Designing a nanobody against ribonuclease VapC

The target is ribonuclease VapC from Gammaproteobacteria: MGRSEVGLPRFFVDSSVILNLMSADASRAGSAEALIARRPVISVQVLNEVAHVCRDELRMTWSEVGQFLDEVKALCDVVPMTMEAHDLARRIADWHGLSFCDASVAATATIEGCRSLYTEGVHGLILEESLTFRDPFA

The starting nanobody, numbered sequentially along its chain, is: QVQLVESGGGLVRPGGSLRLSCAASGSTSTFYLMGWYRQAPGKQRELVARISGESFAIYADSVKGRFTISRDNAKNAVYLQMNSLKPEDTAVYYCNAGPGFITIDSYWGQGTQVTVSS

The two are predicted to dock like this:
Amino acid sequence: MGRSEVGLPRFFVDSSVILNLMSADASRAGSAEALIARRPVISVQVLNEVAHVCRDELRMTWSEVGQFLDEVKALCDVVPMTMEAHDLARRIADWHGLSFCDASVAATATIEGCRSLYTEGVHGLILEESLTFRDPFA
Amino acid sequence: QVQLVESGGGLVRPGGSLRLSCAASGSTSTFYLMGWYRQAPGKQRELVARISGESFAIYADSVKGRFTISRDNAKNAVYLQMNSLKPEDTAVYYCNAGPGFITIDSYWGQGTQVTVSS
């Protein structure tokens, strides 16, 4: 049972949503905050992608990255990346034309039983007849 | 009882400079997040600059290159150096401080007026 709350469908957010918690645009930060407050599912892959961006693009120190990720981990339902998710990701990437990284996030969301995947830049795509992509910033 | 007190606002001509200061009192520890927001009449409050942790700073596009945020953890204070001021920078500037990167549980100052006009 991978569900977070009785009576509410599980949903997944990717690294784009997490990074927008630090956006200078109040509307984008507010939208990300509203999603995080509902305790979304994220994977260790999402945490790794956020760490990479925070360190290598935003030039945060490792102490600052650790502080941010600890706050994110406290607010989310964090799941591992599995071999099953990896295998499904390769099929999703092939069949739907997604990058492998995007397919990996979608695969984990599918395995965890999520009905929605929130991500910047993709809205309305439906994978595996069950997972809908939603852009919370559009 | 955390209190944030802004100072340094005033009237300045276009192209001039001001330095805003905000001191936090009533806290037993330094704030991880400190920053400046502004609100002009009839507009929504917007982020100007924010400094988190040791030195991570974010600026609104409209002020990049002109404004510099800094902090002094020993004084539990944050500063905003505003150079090359323009009339569109006219607003009430608010200090903001909180315990972490996610700003849901943060504190606000009462604001200080900055007016840029000839």
């Amino acid at each position: 049972m991978g569900r977070s709350e009785v009576g509410l469908p599980r949903f997944f957010v990717d690294s784009s949503v997490i990074l927008n918690l630090m956006s200078a645009d109040a509307s984008r930060a507010g939208s990300a905050e509203a999603l995080i407050a509902r305790r979304p599912v994220i994977s260790v892959q999402v945490l790794n992608e956020v760490a990479h961006v925070c360190r290598d693009e935003l030039r945060m120190t490792w102490s600052e990255v650790g502080q941010f990720l600890d706050e994110v981990k406290a607010l989310c339902d964090v799941v591992p990346m599995t071999m099953e998710a990896h295998d499904l990701a390769r099929r999703i990437a092939d069949w739907h034309g997604l990058s492998f990284c995007d397919a990996s996030v979608a695969a984990t969301a599918t395995i965890e039983g999520c009905r929605s995947l929130y991500t910047e830049g993709v809205h309305g795509l439906i994978l595996e007849e069950s997972l809908t992509f939603r852009d919370p910033f559009a | 009882q955390v209190q944030l007190v802004e100072s340094g606002g005033g009237l300045v001509r276009p192209g001039g400079s001001l330095r805003l200061s905000c001191a936090a009192s009533g806290s037993t520890s330094t704030f991880y997040l400190m920053g400046w927001y502004r609100q002009a009449p009839g507009k929504q409050r917007e982020l100007v600059a924010r400094i988190s942790g040791e030195s991570f700073a974010i600026y609104a596009d409209s002020v990049k290159g002109r404004f510099t945020i800094s902090r002094d953890n020993a004084k539990n204070a944050v500063y905003l150096q505003m150079n090359s001021l323009k009339p569109e920078d006219t607003a009430v500037y608010y200090c903001n401080a909180g315990p972490g990167f996610i700003t849901i549980d943060s504190y606000w100052g009462q604001g200080t007026q900055v007016t840029v006009s000839s």

All structures and binding changes below are computational predictions, not experimental observations.

Problem. The first candidate combines S55H, I58L and I102K. The binder's S55 makes a backbone hydrogen bond to target E64, and I58 rests on target M22 and A24. I102 lies against target L21, E71 and L75, with a backbone bond to E71. How does it fare?

Solution. Predicted binding is greatly reduced, and no reliable pose emerges. A charged lysine may suit the leucine patch poorly, but any of the substitutions could be responsible. The starting design remains the running best.

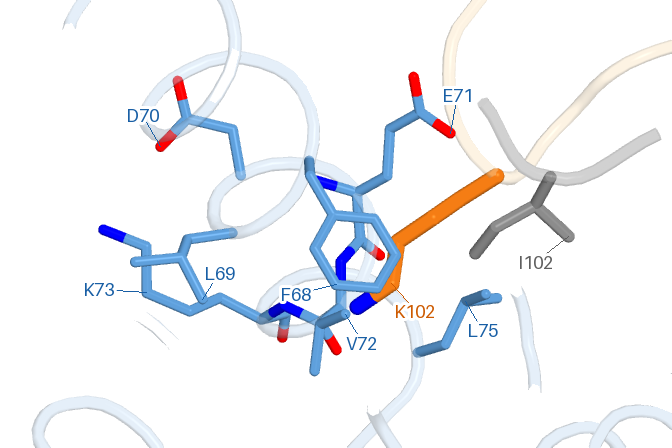
I102K laid onto the earlier pose near target E71, V72 and L75, with the old side chain gray, the new one orange and target residues blue. Throughout, dashed lines are the polar contacts of just the one model drawn; the text goes by what most predictions agree on, which may be fewer bonds.

Problem. The binder's F101, in CDR3, contacts target M22, M60, E64, Q67 and F68, and its backbone bonds to E71. What does F101V do?

Solution. It is expected to hurt badly. The model cannot place the binder with confidence, probably because valine is too short to cover the surface that the ring spans.

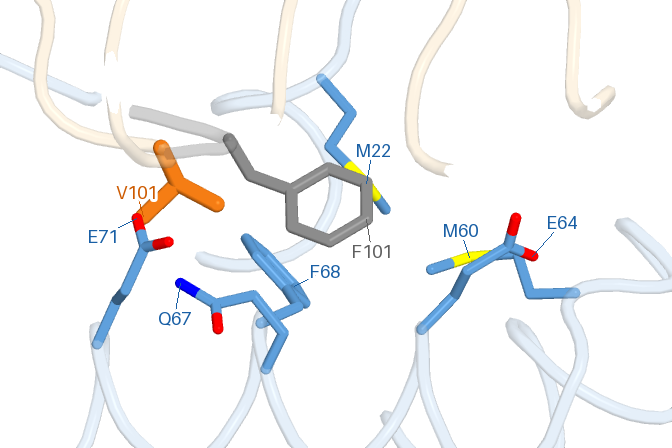
F101V laid onto the earlier pose, with target M22, M60 and F68.

Problem. The binder's T103 has no stable contact with the target. Does T103S matter?

Solution. It is predicted to improve binding and becomes the running best. S103 only grazes target E33, while the binder's E54 gains a hydrogen bond to target S63 and packing against E64. Removing a methyl group may let the loops settle differently, though the local contacts do not explain the gain.

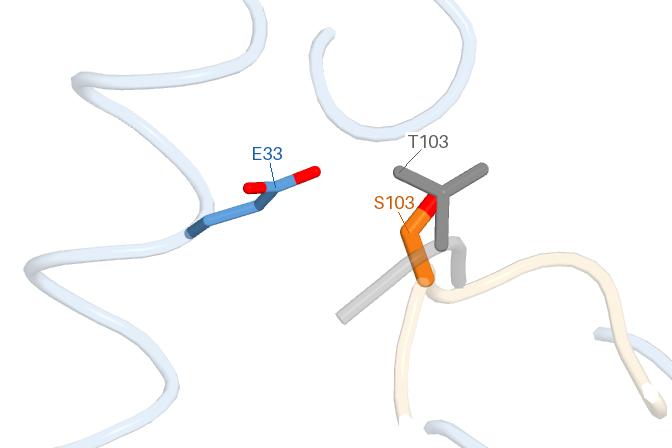
T103S beside target E33.

Problem. The binder's G100 brushes target Q67 and E71. I102 now sits against target L21, E71, V72 and L75, with its backbone bond to E71. What follows from G100L with I102L?

Solution. The result is a large predicted loss, with no dependable pose. Added bulk at 100 or altered branching at 102 could disturb CDR3, and this candidate cannot separate them.

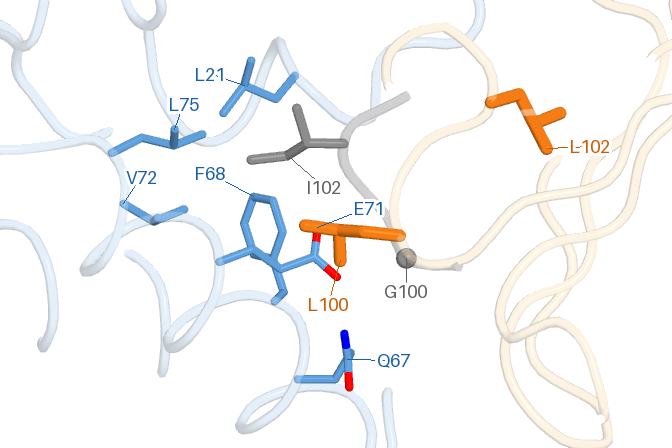
G100L and I102L laid onto the earlier pose, with target L21, E71, V72 and L75.

Problem. The binder's Y32, in CDR1, leans on target Q67. S52, in CDR2, touches and hydrogen-bonds to target E64, and I104 makes no lasting contact. How do Y32F, S52W and I104A perform together?

Solution. This candidate is superior by the score, and all three substitutions carry forward. F32 contacts target E64, Q67 and F68, W52 lies on target M22, and A104 just reaches target E33. The binder's F101 adds target L21 and I36, while E54 trades its bonds to target T61 and S63 and its packing on E64 for a backbone bond to E64. Covering more nonpolar surface plausibly outweighs the lost polar contacts, although no single substitution can be credited.

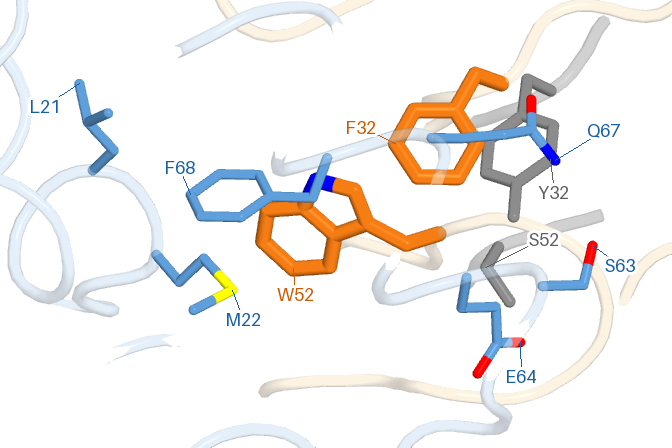
Y32F and S52W with target M22, E64, Q67 and F68.

Problem. In the running best, the binder's S103 hydrogen-bonds to target E33 through backbone and side chain. What happens with S103D?

Solution. It is predicted to impair binding. D103 keeps only faint contact with target E33, as might be expected of neighbouring negative charges. The binder's F56 also loses its backbone bond to target E64, and F101 loses target I36.

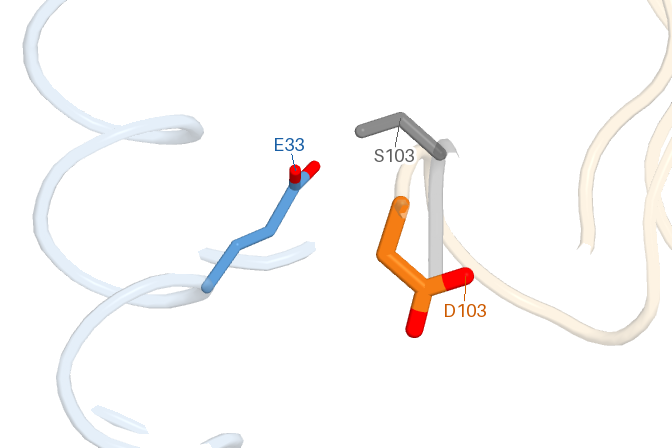
S103D beside target E33.

Problem. The binder's E54 makes a backbone bond to target E64, and I58 rests on target A24. F101 now nestles among target L21, I36, F68, E71, V72 and L75, its backbone bonded to E71. What comes of E54S, I58H and F101L together?

Solution. Predicted binding falls sharply, and the pose is uncertain. With both CDR2 and CDR3 altered, this result alone cannot assign the cause.

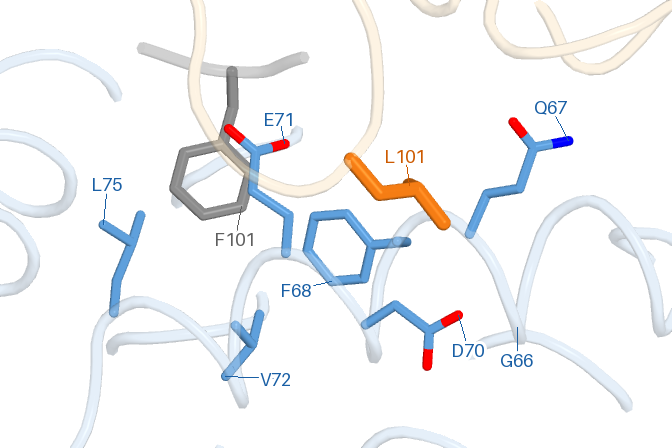
F101L laid onto the earlier pose, with target F68, E71, V72 and L75.

Problem. What does F101L do alone, replacing the ring in that same largely hydrophobic target pocket?

Solution. It is inferior by the score, though less so than the combination. L101 retains target F68, E71, V72 and L75 but loses L21, I36 and the backbone bond to E71. New contacts from binder F56 to target M22 and binder I102 to target A37 do not compensate. Together with the valine result, this suggests that the position needs the reach of a ring as well as hydrophobicity.

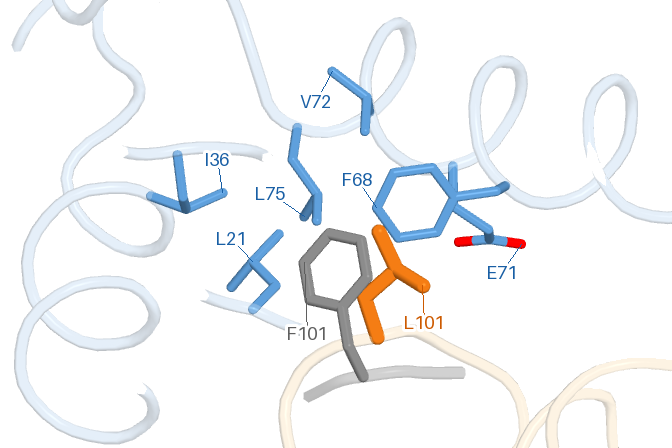
F101L among target L21, I36, F68, V72 and L75.

Problem. The binder's I58 contacts target A24, and I102 contacts target L75. What is the effect of shortening both, with I58V and I102V?

Solution. The pair is expected to hurt considerably, although each valine keeps its partner. The binder's F32 loses target E64 and F101 loses target I36, while F56 gains target M22. Looser packing is possible, but the contacts do not account for so large a drop.

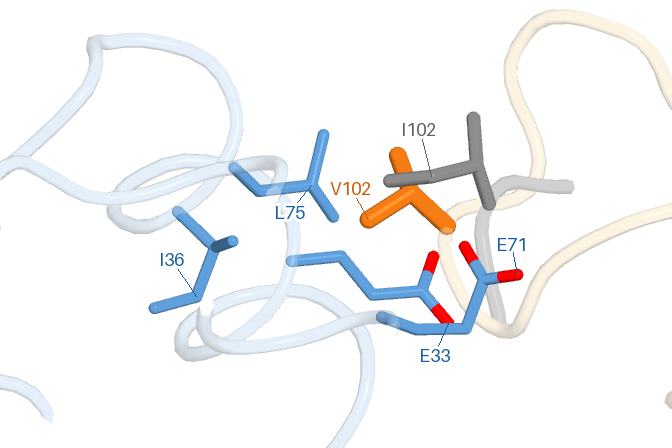
I102V with target E33, I36, E71 and L75.

Problem. The binder's G100 only skims target E71. How does G100L fare by itself?

Solution. It gives a predicted loss. L100 reaches target L21, F68, E71 and V72, and the binder's R50 gains a salt bridge to target E33. However, the binder's F101 turns toward E33 and loses target F68 and E71, including its backbone bond. The leucine seems to compete for space that the ring uses better.

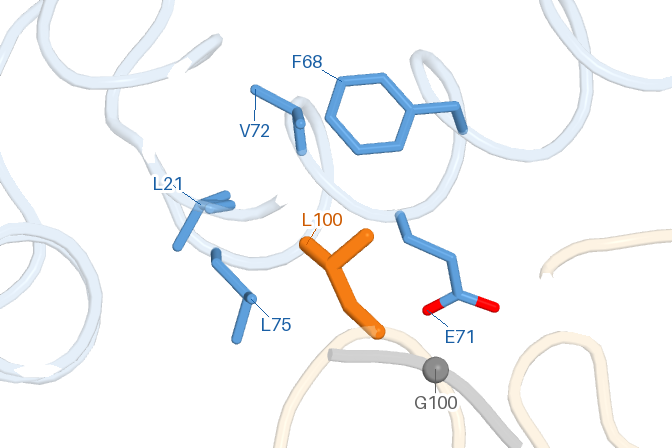
G100L among target L21, F68, E71 and V72.

Problem. The binder's E54 meets target E64 through a backbone hydrogen bond. What does E54S alone do?

Solution. Predicted binding is much reduced. S54 keeps that bond, but the binder's F56 loses its own backbone bond to target E64. The glutamate may support the shape of CDR2, though the contacts explain little of the loss. This substitution could account for much of the earlier drop with I58H and F101L.

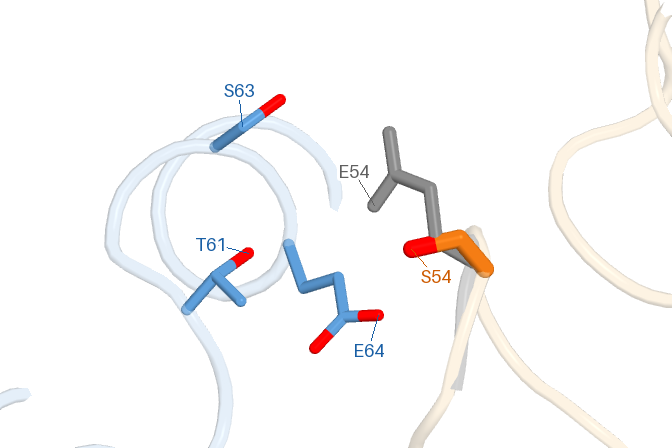
E54S near target T61, S63 and E64.

Problem. The binder's R50 hydrogen-bonds to the backbone of target S23, while A57 has no stable target contact. What follows from R50S with A57T?

Solution. The pair is expected to help and joins the running best. Neither new residue holds a contact with the target. Instead, the binder's W52 gains target F68 and I58 gains target M22, while F32 loses target E64. Removing the long arginine may let nearby hydrophobic residues seat more closely, but T57 could also contribute.

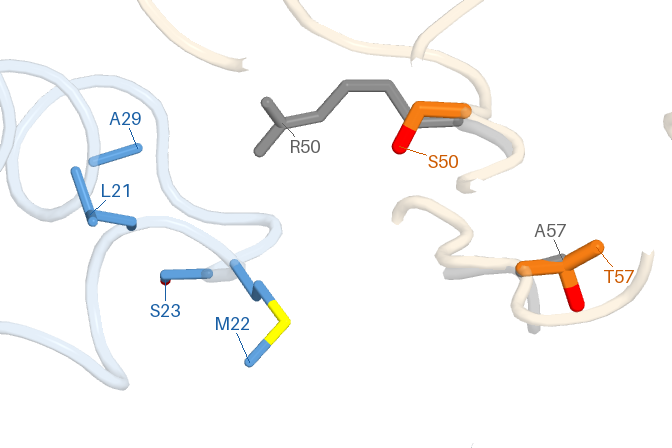
R50S and A57T, with target L21, M22 and S23.

Problem. The binder's W52 now covers target M22 and F68, and S103 hydrogen-bonds to target E33. What if W52S and S103T restore the starting residues?

Solution. This brings a large predicted loss. T103 preserves the bonding to target E33, whereas S52 scarcely reaches target E64. The binder's F32 loses target F68, and F101 gives up packing on target L21 and E71 while gaining M22. The missing tryptophan is the more visible cause, but serine was also favored over threonine at 103 earlier, so both may matter.

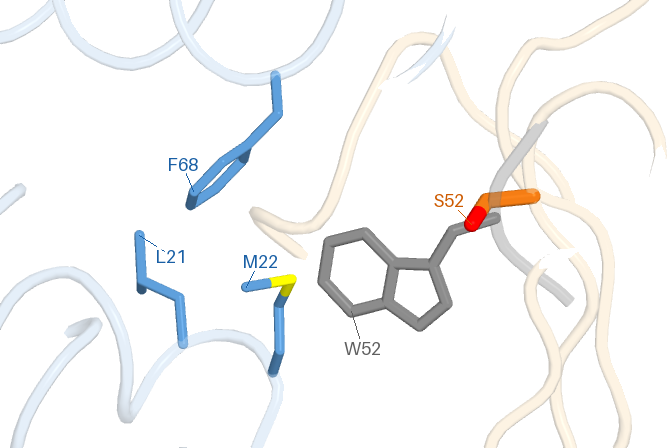
W52S near target L21, M22 and F68.

Problem. The binder's F32 touches target Q67 and F68, W52 covers target M22 and F68, and S103 bonds to target E33. How do F32Y, W52A and S103V fare?

Solution. They are predicted to impair binding. Y32 keeps only target Q67, A52 grazes target E64, and V103 retains just the backbone bond to target E33. The binder's F101 leaves target L21, V72 and L75 for M22, M60 and Q67, resembling its starting position. Both candidates lacking W52 move F101 toward M22, which suggests that tryptophan fills that spot and steers F101 into the neighbouring pocket.

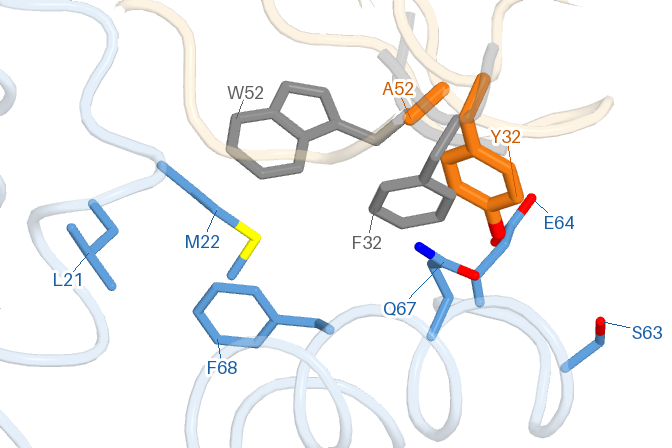
F32Y and W52A with target M22, E64, Q67 and F68.

Problem. The binder's G100 makes only a glancing contact with target E71. What does G100P do?

Solution. It is far inferior by the score. P100 has no lasting target contact, and the backbone bonds from binder F101 to target E71 and binder S103 to target E33 disappear. Framework L47 also leaves target A24. Proline's rigid ring probably prevents a loop shape that glycine allows.

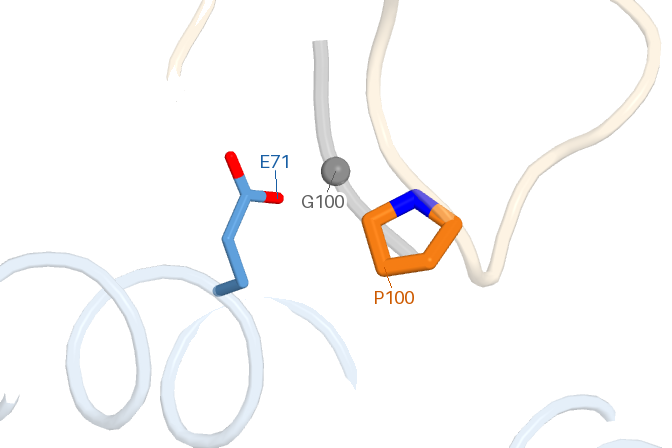
G100P near target E71.

Problem. The binder's S103 bonds to target E33 through backbone and side chain. What about S103R, which adds a positive charge?

Solution. Predicted binding is essentially unchanged, so serine stays. R103 keeps the backbone bond and lies against target E33 without forming a salt bridge. That packing may simply offset the lost side-chain bond.

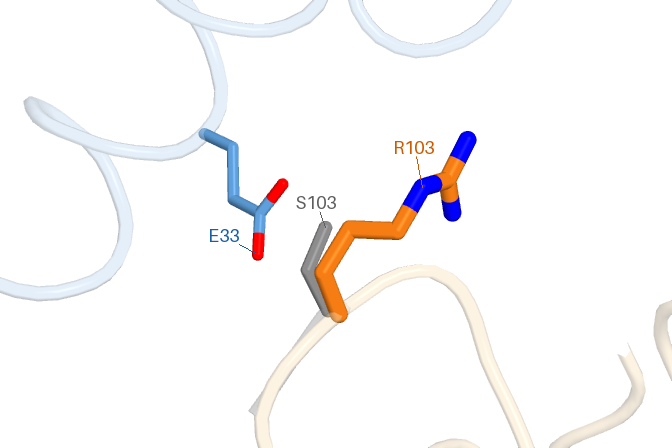
S103R beside target E33.

The best design overall carries Y32F, R50S, S52W, A57T, T103S and I104A. It has a confidently modelled interface and is predicted to bind far better than the start: QVQLVESGGGLVRPGGSLRLSCAASGSTSTFFLMGWYRQAPGKQRELVASIWGESFTIYADSVKGRFTISRDNAKNAVYLQMNSLKPEDTAVYYCNAGPGFISADSYWGQGTQVTVSS

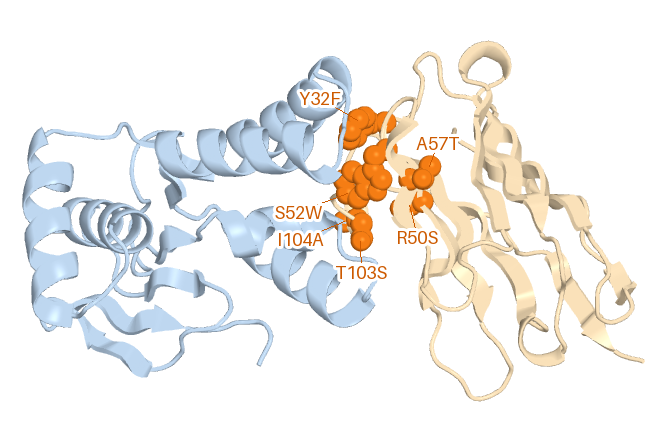
The final complex, with the target pale blue, the binder pale orange and side chains that differ from the start shown as orange spheres.

The predictions favor a binder that covers this target's hydrophobic helical surface with aromatic side chains. Binder F101 fills the pocket formed by target L21, I36, F68, E71, V72 and L75. W52 covers target M22 and F68, F32 meets target Q67 and F68, and F56 lies on target M22, L58 and M60. At the edges, binder L47 and I58 rest on target A24, I58 also reaches M22, and I102 contacts target E33 and L75. Isoleucine remains the best-supported choice at 58 and 102, although neither was changed alone.

The modelled polar anchors are target glutamates, held largely through backbone hydrogen bonds: E64 by binder residues 54 to 56, E71 by F101, and E33 by S103. The predictions favor keeping glutamate at binder position 54, glycine at 100, and serine or arginine at 103, with S50 and T57 supported only as a pair. They disfavor smaller aliphatic residues at 101, bulk or rigidity at 100, a negative charge at 103, and combinations that remove W52.